Changing a nanobody against RNA polymerase Rpb6

How does a binder grip a surface that is largely loop and largely polar? This site on Rpb6, a subunit shared by eukaryotic RNA polymerases, mixes threonines and charged residues with some proline, leucine and tyrosine. Its polar groups give up water when covered and need partners in return, while its nonpolar patches need a close fit.

Target sequence: MGGGEDPDNADPNDDNVVVSGDASAAAAAREAAKNTVTSEKDKKVPNDKRTTTPYMTKYEKARVLGTRALQISGNAPVLIDVEGMTDPLQIAAKELQEKKIPLVVRRYLPDGFYEDWTCEELLT

Starting nanobody (VHH): EVQLVESGGGLVQAGGSLGLSCSASGLTISDDIMGWYRQAPGKQREFVARIGDNGNTYYADTVKGRFTISRDNAKNTVYLQMNSLKPEDTAVYYCSSHNEIRPAYWGQGTLVTVSS

Numbering runs sequentially along each chain, without an antibody scheme; CDR1, CDR2 and CDR3 are the nanobody's variable loops. Every structure and every verdict on binding here is computed, not measured. Each variant is made from, and compared with, the working design, meaning the best so far.

1. Q: Should I expect p.Asn54Ser + p.Glu100Asn to boost binding? A: No, expect a decline. In the starting design, Asn54 in CDR2 grazes target Thr51, Thr52 and Pro54, while Glu100 in CDR3 hydrogen-bonds to target Thr57 and rests against Tyr59. The variant has no reliable pose. Shorter, uncharged Asn100 may miss that bond, but the two changes cannot be separated.

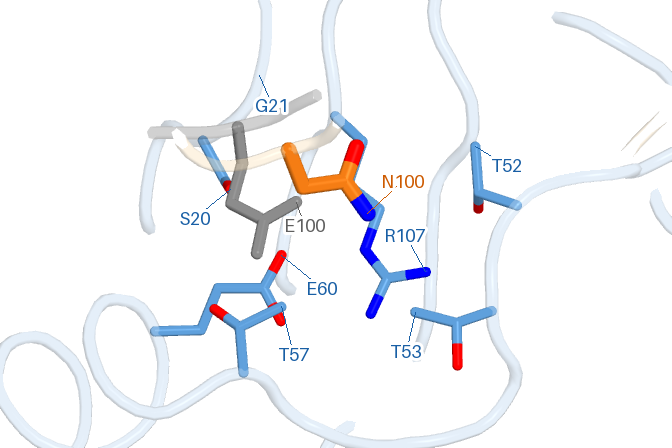
The change p.Glu100Asn near target Thr57 and Glu60, with the old side chain gray, the new one orange and target residues blue. Throughout, dashed lines are the polar contacts of just the one model drawn; only those that persist from model to model count as bonds in the text.

2. Q: Good or bad for predicted binding: p.Asn99Asp + p.Pro103Lys? A: Bad. In CDR3, Asn99 brushes target Gly21 and Asp22, and Pro103 brushes Asp22 and Ser24. The variant cannot be placed with confidence. A new acid near target Asp22 could be repelled, or losing proline could loosen the loop.

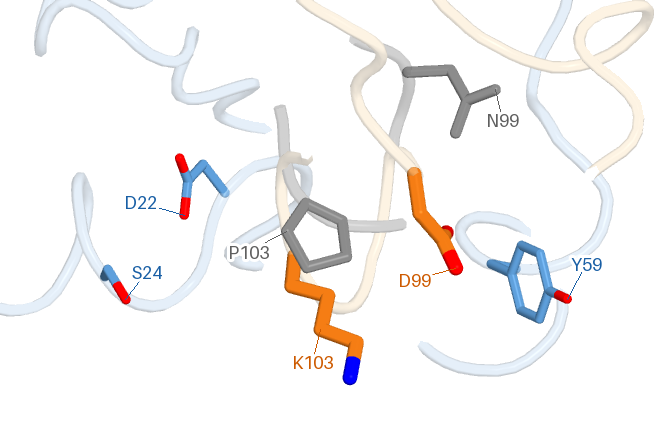
The changes p.Asn99Asp + p.Pro103Lys with target Asp22, Ser24 and Tyr59.

3. Q: Is p.Arg50Phe predicted to damage binding? A: It is; predicted binding suffers. Arg50 in CDR2 lies against target Thr51 and Leu109 and forms a salt bridge with Asp111. Phenylalanine offers bulk without charge or hydrogen bonding, which may explain why no dependable pose emerges.

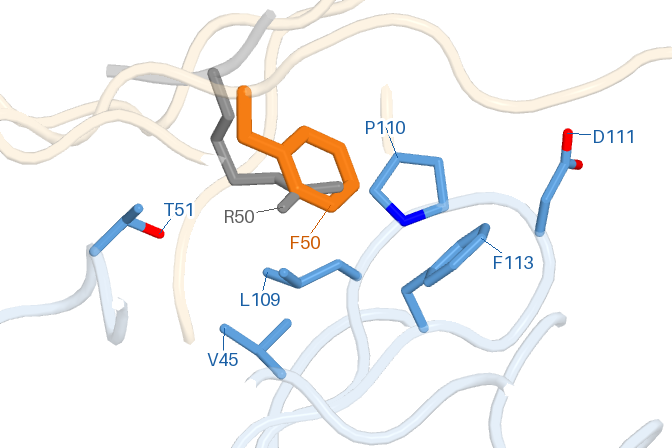
The change p.Arg50Phe with target Thr51, Leu109 and Asp111.

4. Q: Is weaker binding predicted for p.Arg50Ser? A: Yes, much weaker binding is predicted. The pose is again uncertain. Serine lacks both the charge that pairs with target Asp111 and the length to cover Thr51 and Leu109, so its larger penalty suggests that bulk matters too.

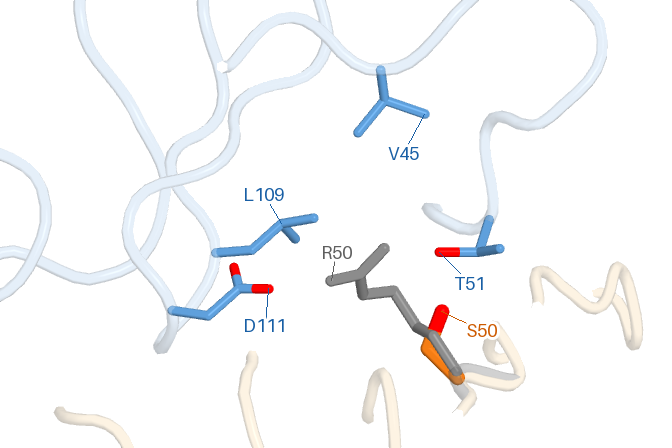
The change p.Arg50Ser, laid onto the earlier pose, with target Thr51, Leu109 and Asp111.

5. Q: Is p.Thr57Ile positive, negative or null for predicted affinity? A: Null, most likely. The binder's Thr57, in CDR2, only skims target Thr51, and isoleucine does the same. Extra hydrophobic surface seems to have little to bury here, and the change is not kept.

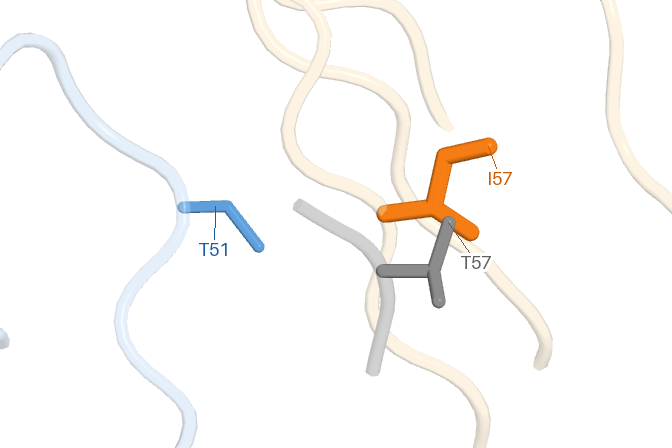
The binder change p.Thr57Ile beside target Thr51.

6. Q: Should I expect p.Ile33Leu + p.Tyr58Asp to boost binding? A: No, a decline is predicted. Ile33 in CDR1 sits against target Thr52, and Tyr58 in CDR2 against Lys49 and Thr51. Aspartate might in principle pair with the lysine, but it gives up the ring's broad surface. No trustworthy pose results, and either change could be responsible.

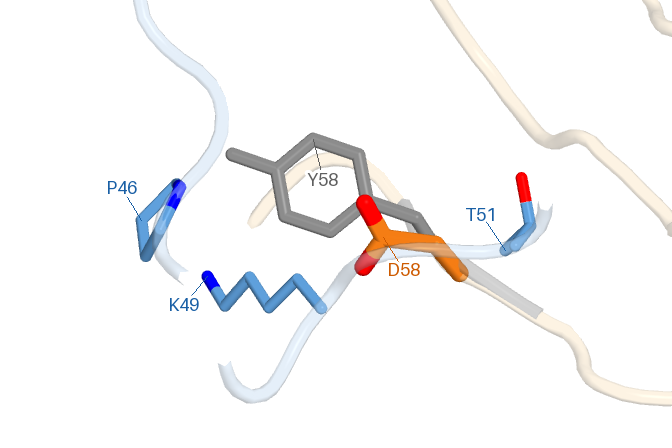
The change p.Tyr58Asp with target Pro46, Lys49 and Thr51.

7. Q: Good or bad for predicted binding: p.Ser96Arg + p.Glu100Ile? A: Bad. Ser96, at the base of CDR3, lightly touches target Pro110. Isoleucine cannot make Glu100's hydrogen bond to target Thr57, a plausible cost, though the arginine arrives with it and the variant's placement is unresolved.

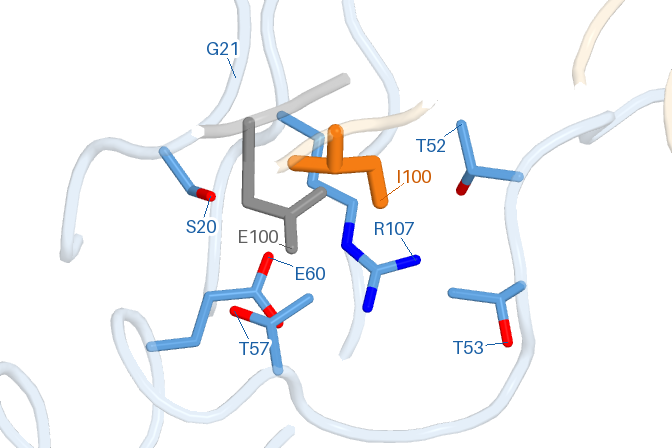
The change p.Glu100Ile with target Ser20, Thr57 and Glu60.

8. Q: Is p.Tyr58Thr predicted to damage binding? A: It is; predicted binding falls. Threonine keeps a hydroxyl but is much shorter than the ring that meets target Lys49 and Thr51. With no firm pose to inspect, the likely explanation is that nothing in this design replaces that packing.

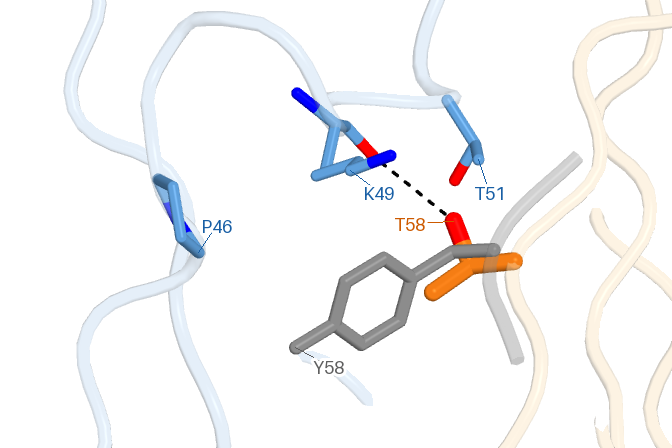
The change p.Tyr58Thr with target Pro46, Lys49 and Thr51.

9. Q: Is weaker binding expected from p.Arg50Asn + p.Tyr58Glu? A: Yes, far weaker binding is expected. The binder gives up its positive partner for target Asp111 and its ring beside Lys49 and Thr51, and no convincing pose remains. Both positions have proved sensitive alone, so both may contribute.

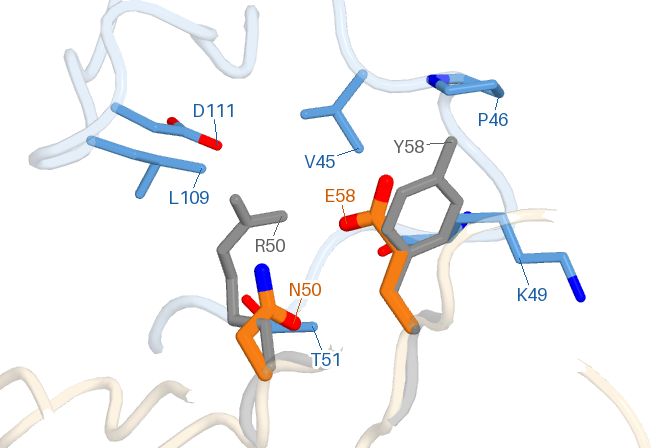
The changes p.Arg50Asn + p.Tyr58Glu, laid onto the earlier pose, with target Lys49, Thr51 and Asp111.

10. Q: Is p.Ile33Leu alone positive, negative or null for predicted affinity? A: Negative, most likely. Leucine matches isoleucine in size but branches farther from the backbone. The pose becomes uncertain, suggesting that shape matters, either against target Thr52 or within the nanobody.

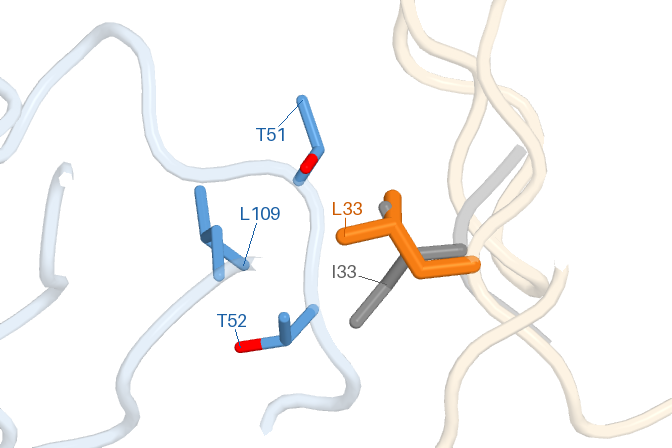
The change p.Ile33Leu with target Thr51, Thr52 and Leu109.

11. Q: Should I expect p.Ala104Arg to boost binding? A: No, expect it to drop. Ala104 in CDR3 nestles against target Pro110 and makes a backbone hydrogen bond to Asp22. Arginine might seem a match for that acid, yet the variant finds no clear pose. Its bulk probably disrupts the close approach.

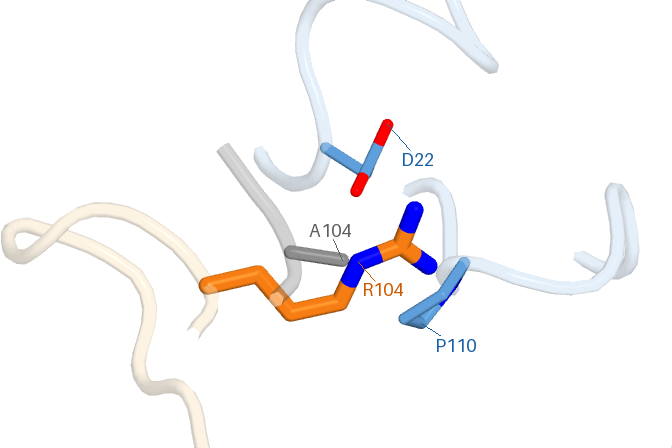
The change p.Ala104Arg with target Asp22 and Pro110.

12. Q: Good or bad for predicted binding: p.Thr57Ser? A: Neither good nor bad. A faint touch on target Thr51 becomes a faint touch on Lys49. This binder position appears peripheral, and the starting sequence remains the working design.

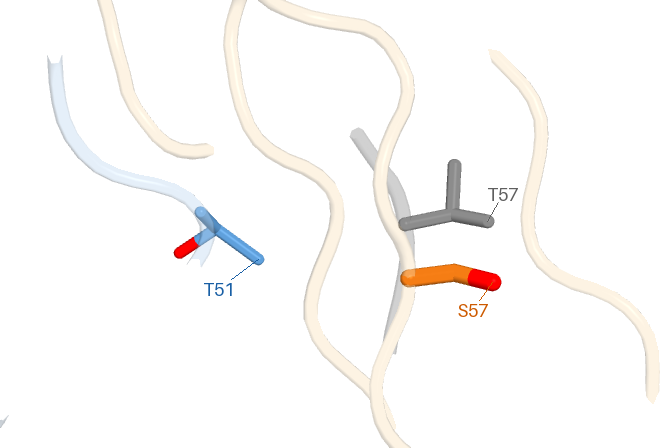
The binder change p.Thr57Ser beside target Thr51.

13. Q: Is p.Ile51Leu predicted to damage binding? A: It isn't; predicted binding improves. Neither side chain at this CDR2 position makes lasting contact with the target, but neighbouring Arg50 gains a hydrogen bond to the backbone of target Thr51. Leucine may act indirectly, adjusting how the loop sits. It joins the working design.

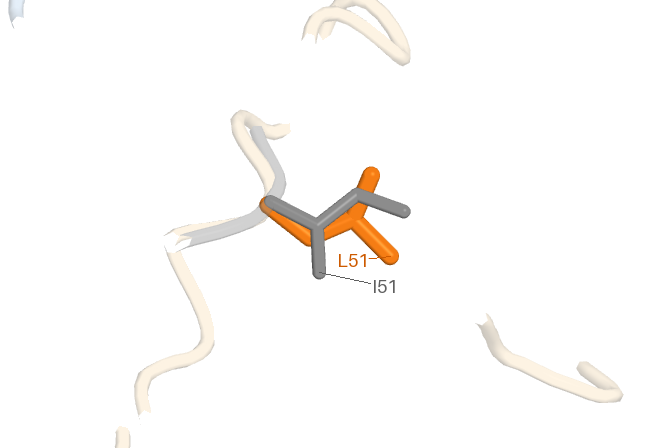
The change p.Ile51Leu, with the old binder laid onto the new pose and no target residue near enough to draw.

14. Q: Is weaker binding predicted for p.Tyr58Ser? A: Yes, a large loss is predicted. Tyr58 now lies against target Thr51 and Thr52, whereas serine merely grazes Lys49 and Thr51. Hydrogen bonds also vanish from Arg50 to the target Thr51 backbone and from Glu100 to target Ser20. In this design, the ring seems to steady the wider interface.

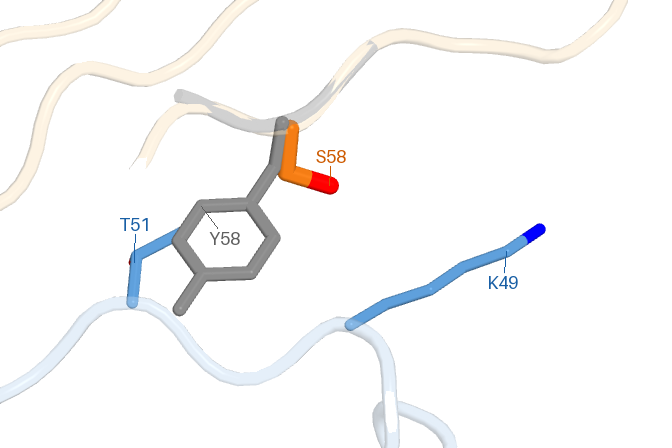
The change p.Tyr58Ser, with the old binder laid onto the new pose, near target Lys49 and Thr51.

15. Q: Is p.Asn54Asp + p.Asn56Tyr positive, negative or null for predicted affinity? A: Positive, most likely. In CDR2, Asn54 only brushes target Thr53, while Asp54 hydrogen-bonds to it, as suits a carboxylate facing a threonine. Position 56 has no persistent target contact before or after. The new bond is a plausible cause, but neither change is tested alone. Both are carried forward.

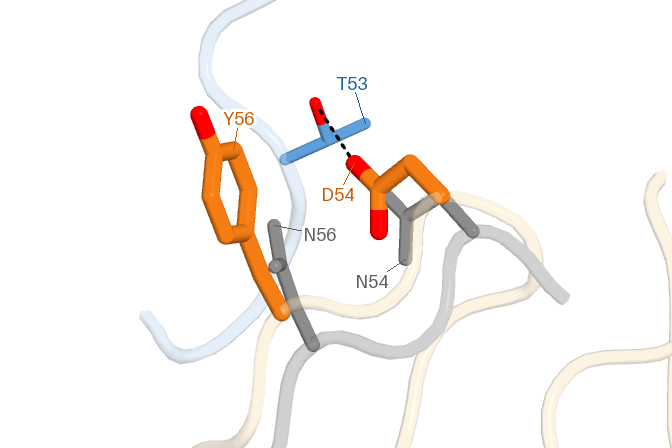
The changes p.Asn54Asp + p.Asn56Tyr with target Thr53.

16. Q: Should I expect p.Ser96Arg alone to boost binding? A: No, expect about the same. Where serine just reaches target Pro110, arginine packs against it and forms a salt bridge with Asp22. The pose shifts, bringing binder Asp54 against target Thr53 and Tyr56 against Thr52 and Thr53. Meanwhile, binder Tyr37, Phe47 and Arg50 lose their packing on target Asp111, Thr51 and Leu109, respectively. Gains and losses appear to cancel, and Ser96 stays.

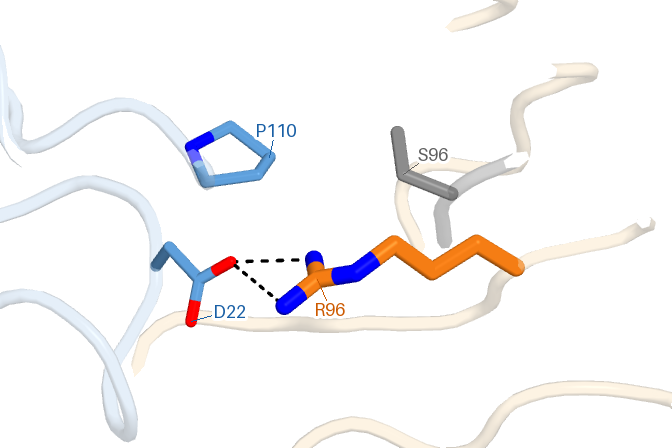
The change p.Ser96Arg with target Asp22 and Pro110.

17. Q: Good or bad for predicted binding: p.His98Tyr? A: Good. In the working design, His98 in CDR3 rests on target Pro110. Tyrosine keeps that contact and extends to Gly21 and Asp22. Aromatic rings fit well against proline and the exposed backbone at glycine, so broader coverage probably explains the gain. Tyr98 is kept.

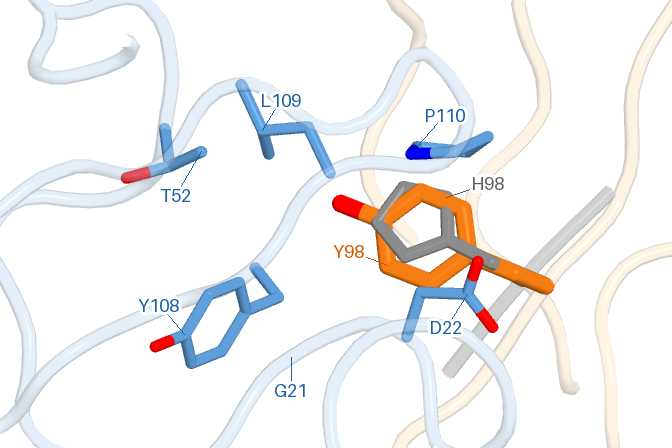
The change p.His98Tyr with target Gly21, Asp22 and Pro110.

18. Q: Is p.Tyr58Gly predicted to damage binding? A: It isn't; predicted binding improves. By now Tyr58 packs against target Thr51 and Thr52 and hydrogen-bonds to the backbone of Thr52 and Thr53; glycine retains only a slight touch on Thr51. Arg50 loses its bond to the target Thr51 backbone, and Glu100 loses its bond to target Ser20 and its packing on Thr57. However, Arg50 settles against target Thr52, and Tyr56 against Thr52 and Thr53. Tyr56, absent from the earlier variants at position 58, may take over the ring's role, though glycine's flexibility could also matter. The change is kept.

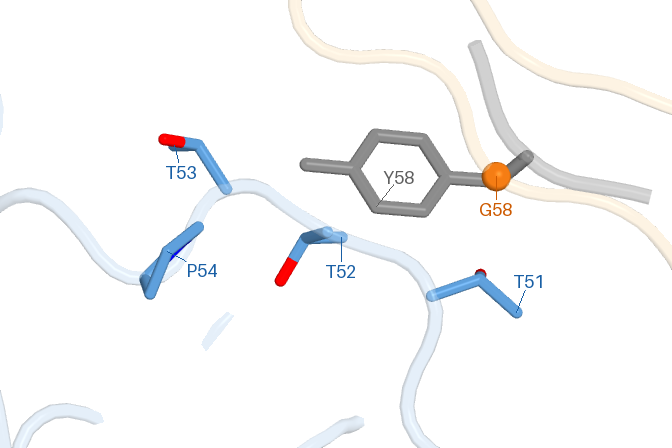
The change p.Tyr58Gly with target Thr51, Thr52, Thr53 and Pro54.

The best design overall carries p.Ile51Leu + p.Asn54Asp + p.Asn56Tyr + p.Tyr58Gly + p.His98Tyr. It is predicted to bind far better than the start, with a confidently modelled interface.

Final sequence: EVQLVESGGGLVQAGGSLGLSCSASGLTISDDIMGWYRQAPGKQREFVARLGDDGYTGYADTVKGRFTISRDNAKNTVYLQMNSLKPEDTAVYYCSSYNEIRPAYWGQGTLVTVSS

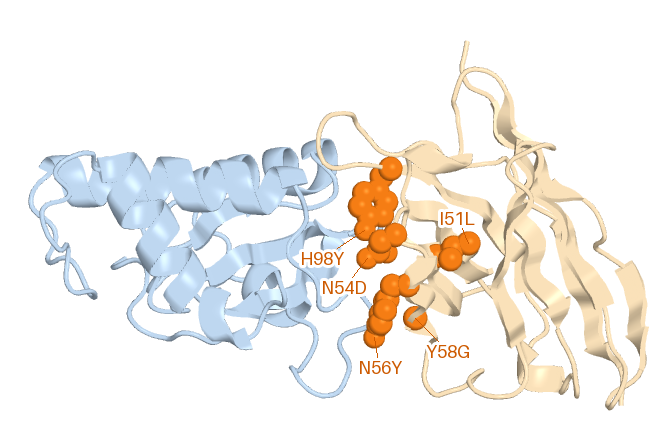
The whole final complex, with the target pale blue, the binder pale orange and side chains that differ from the start as orange spheres.

Along the target loop from Thr51 to Pro54, the predictions favor a long polar side chain, a hydrogen-bond acceptor and an aromatic ring. Binder Arg50 ends up bonded to target Thr51 and packed against Thr52 and Leu109, without its original salt bridge. Asp54 bonds to target Thr53, and Tyr56 covers Thr52 to Pro54. Leu51 seems to help from behind, and Gly58 is favored in this setting.

Around target Gly21, Asp22 and Pro110, they favor aromatic Tyr98 and small Ala104, with binder Trp106 also on the proline and Pro103 against target Ser24. Glu100 bonds to target Thr57 and leans on Tyr59, despite the like charge of nearby Glu60; it is only ever replaced alongside another change, so its importance is less certain. From the framework, Tyr37 and Phe47 meet target Asp111 and Thr51, and Asp61 forms a salt bridge with target Lys49.

The predictions argue against replacing binder Arg50, swapping Ile33 for leucine, crowding position 104, or removing Tyr58 with no other ring to cover the threonine loop. They show little preference at binder position 57, and no net reward for a salt bridge from position 96 that costs packing elsewhere.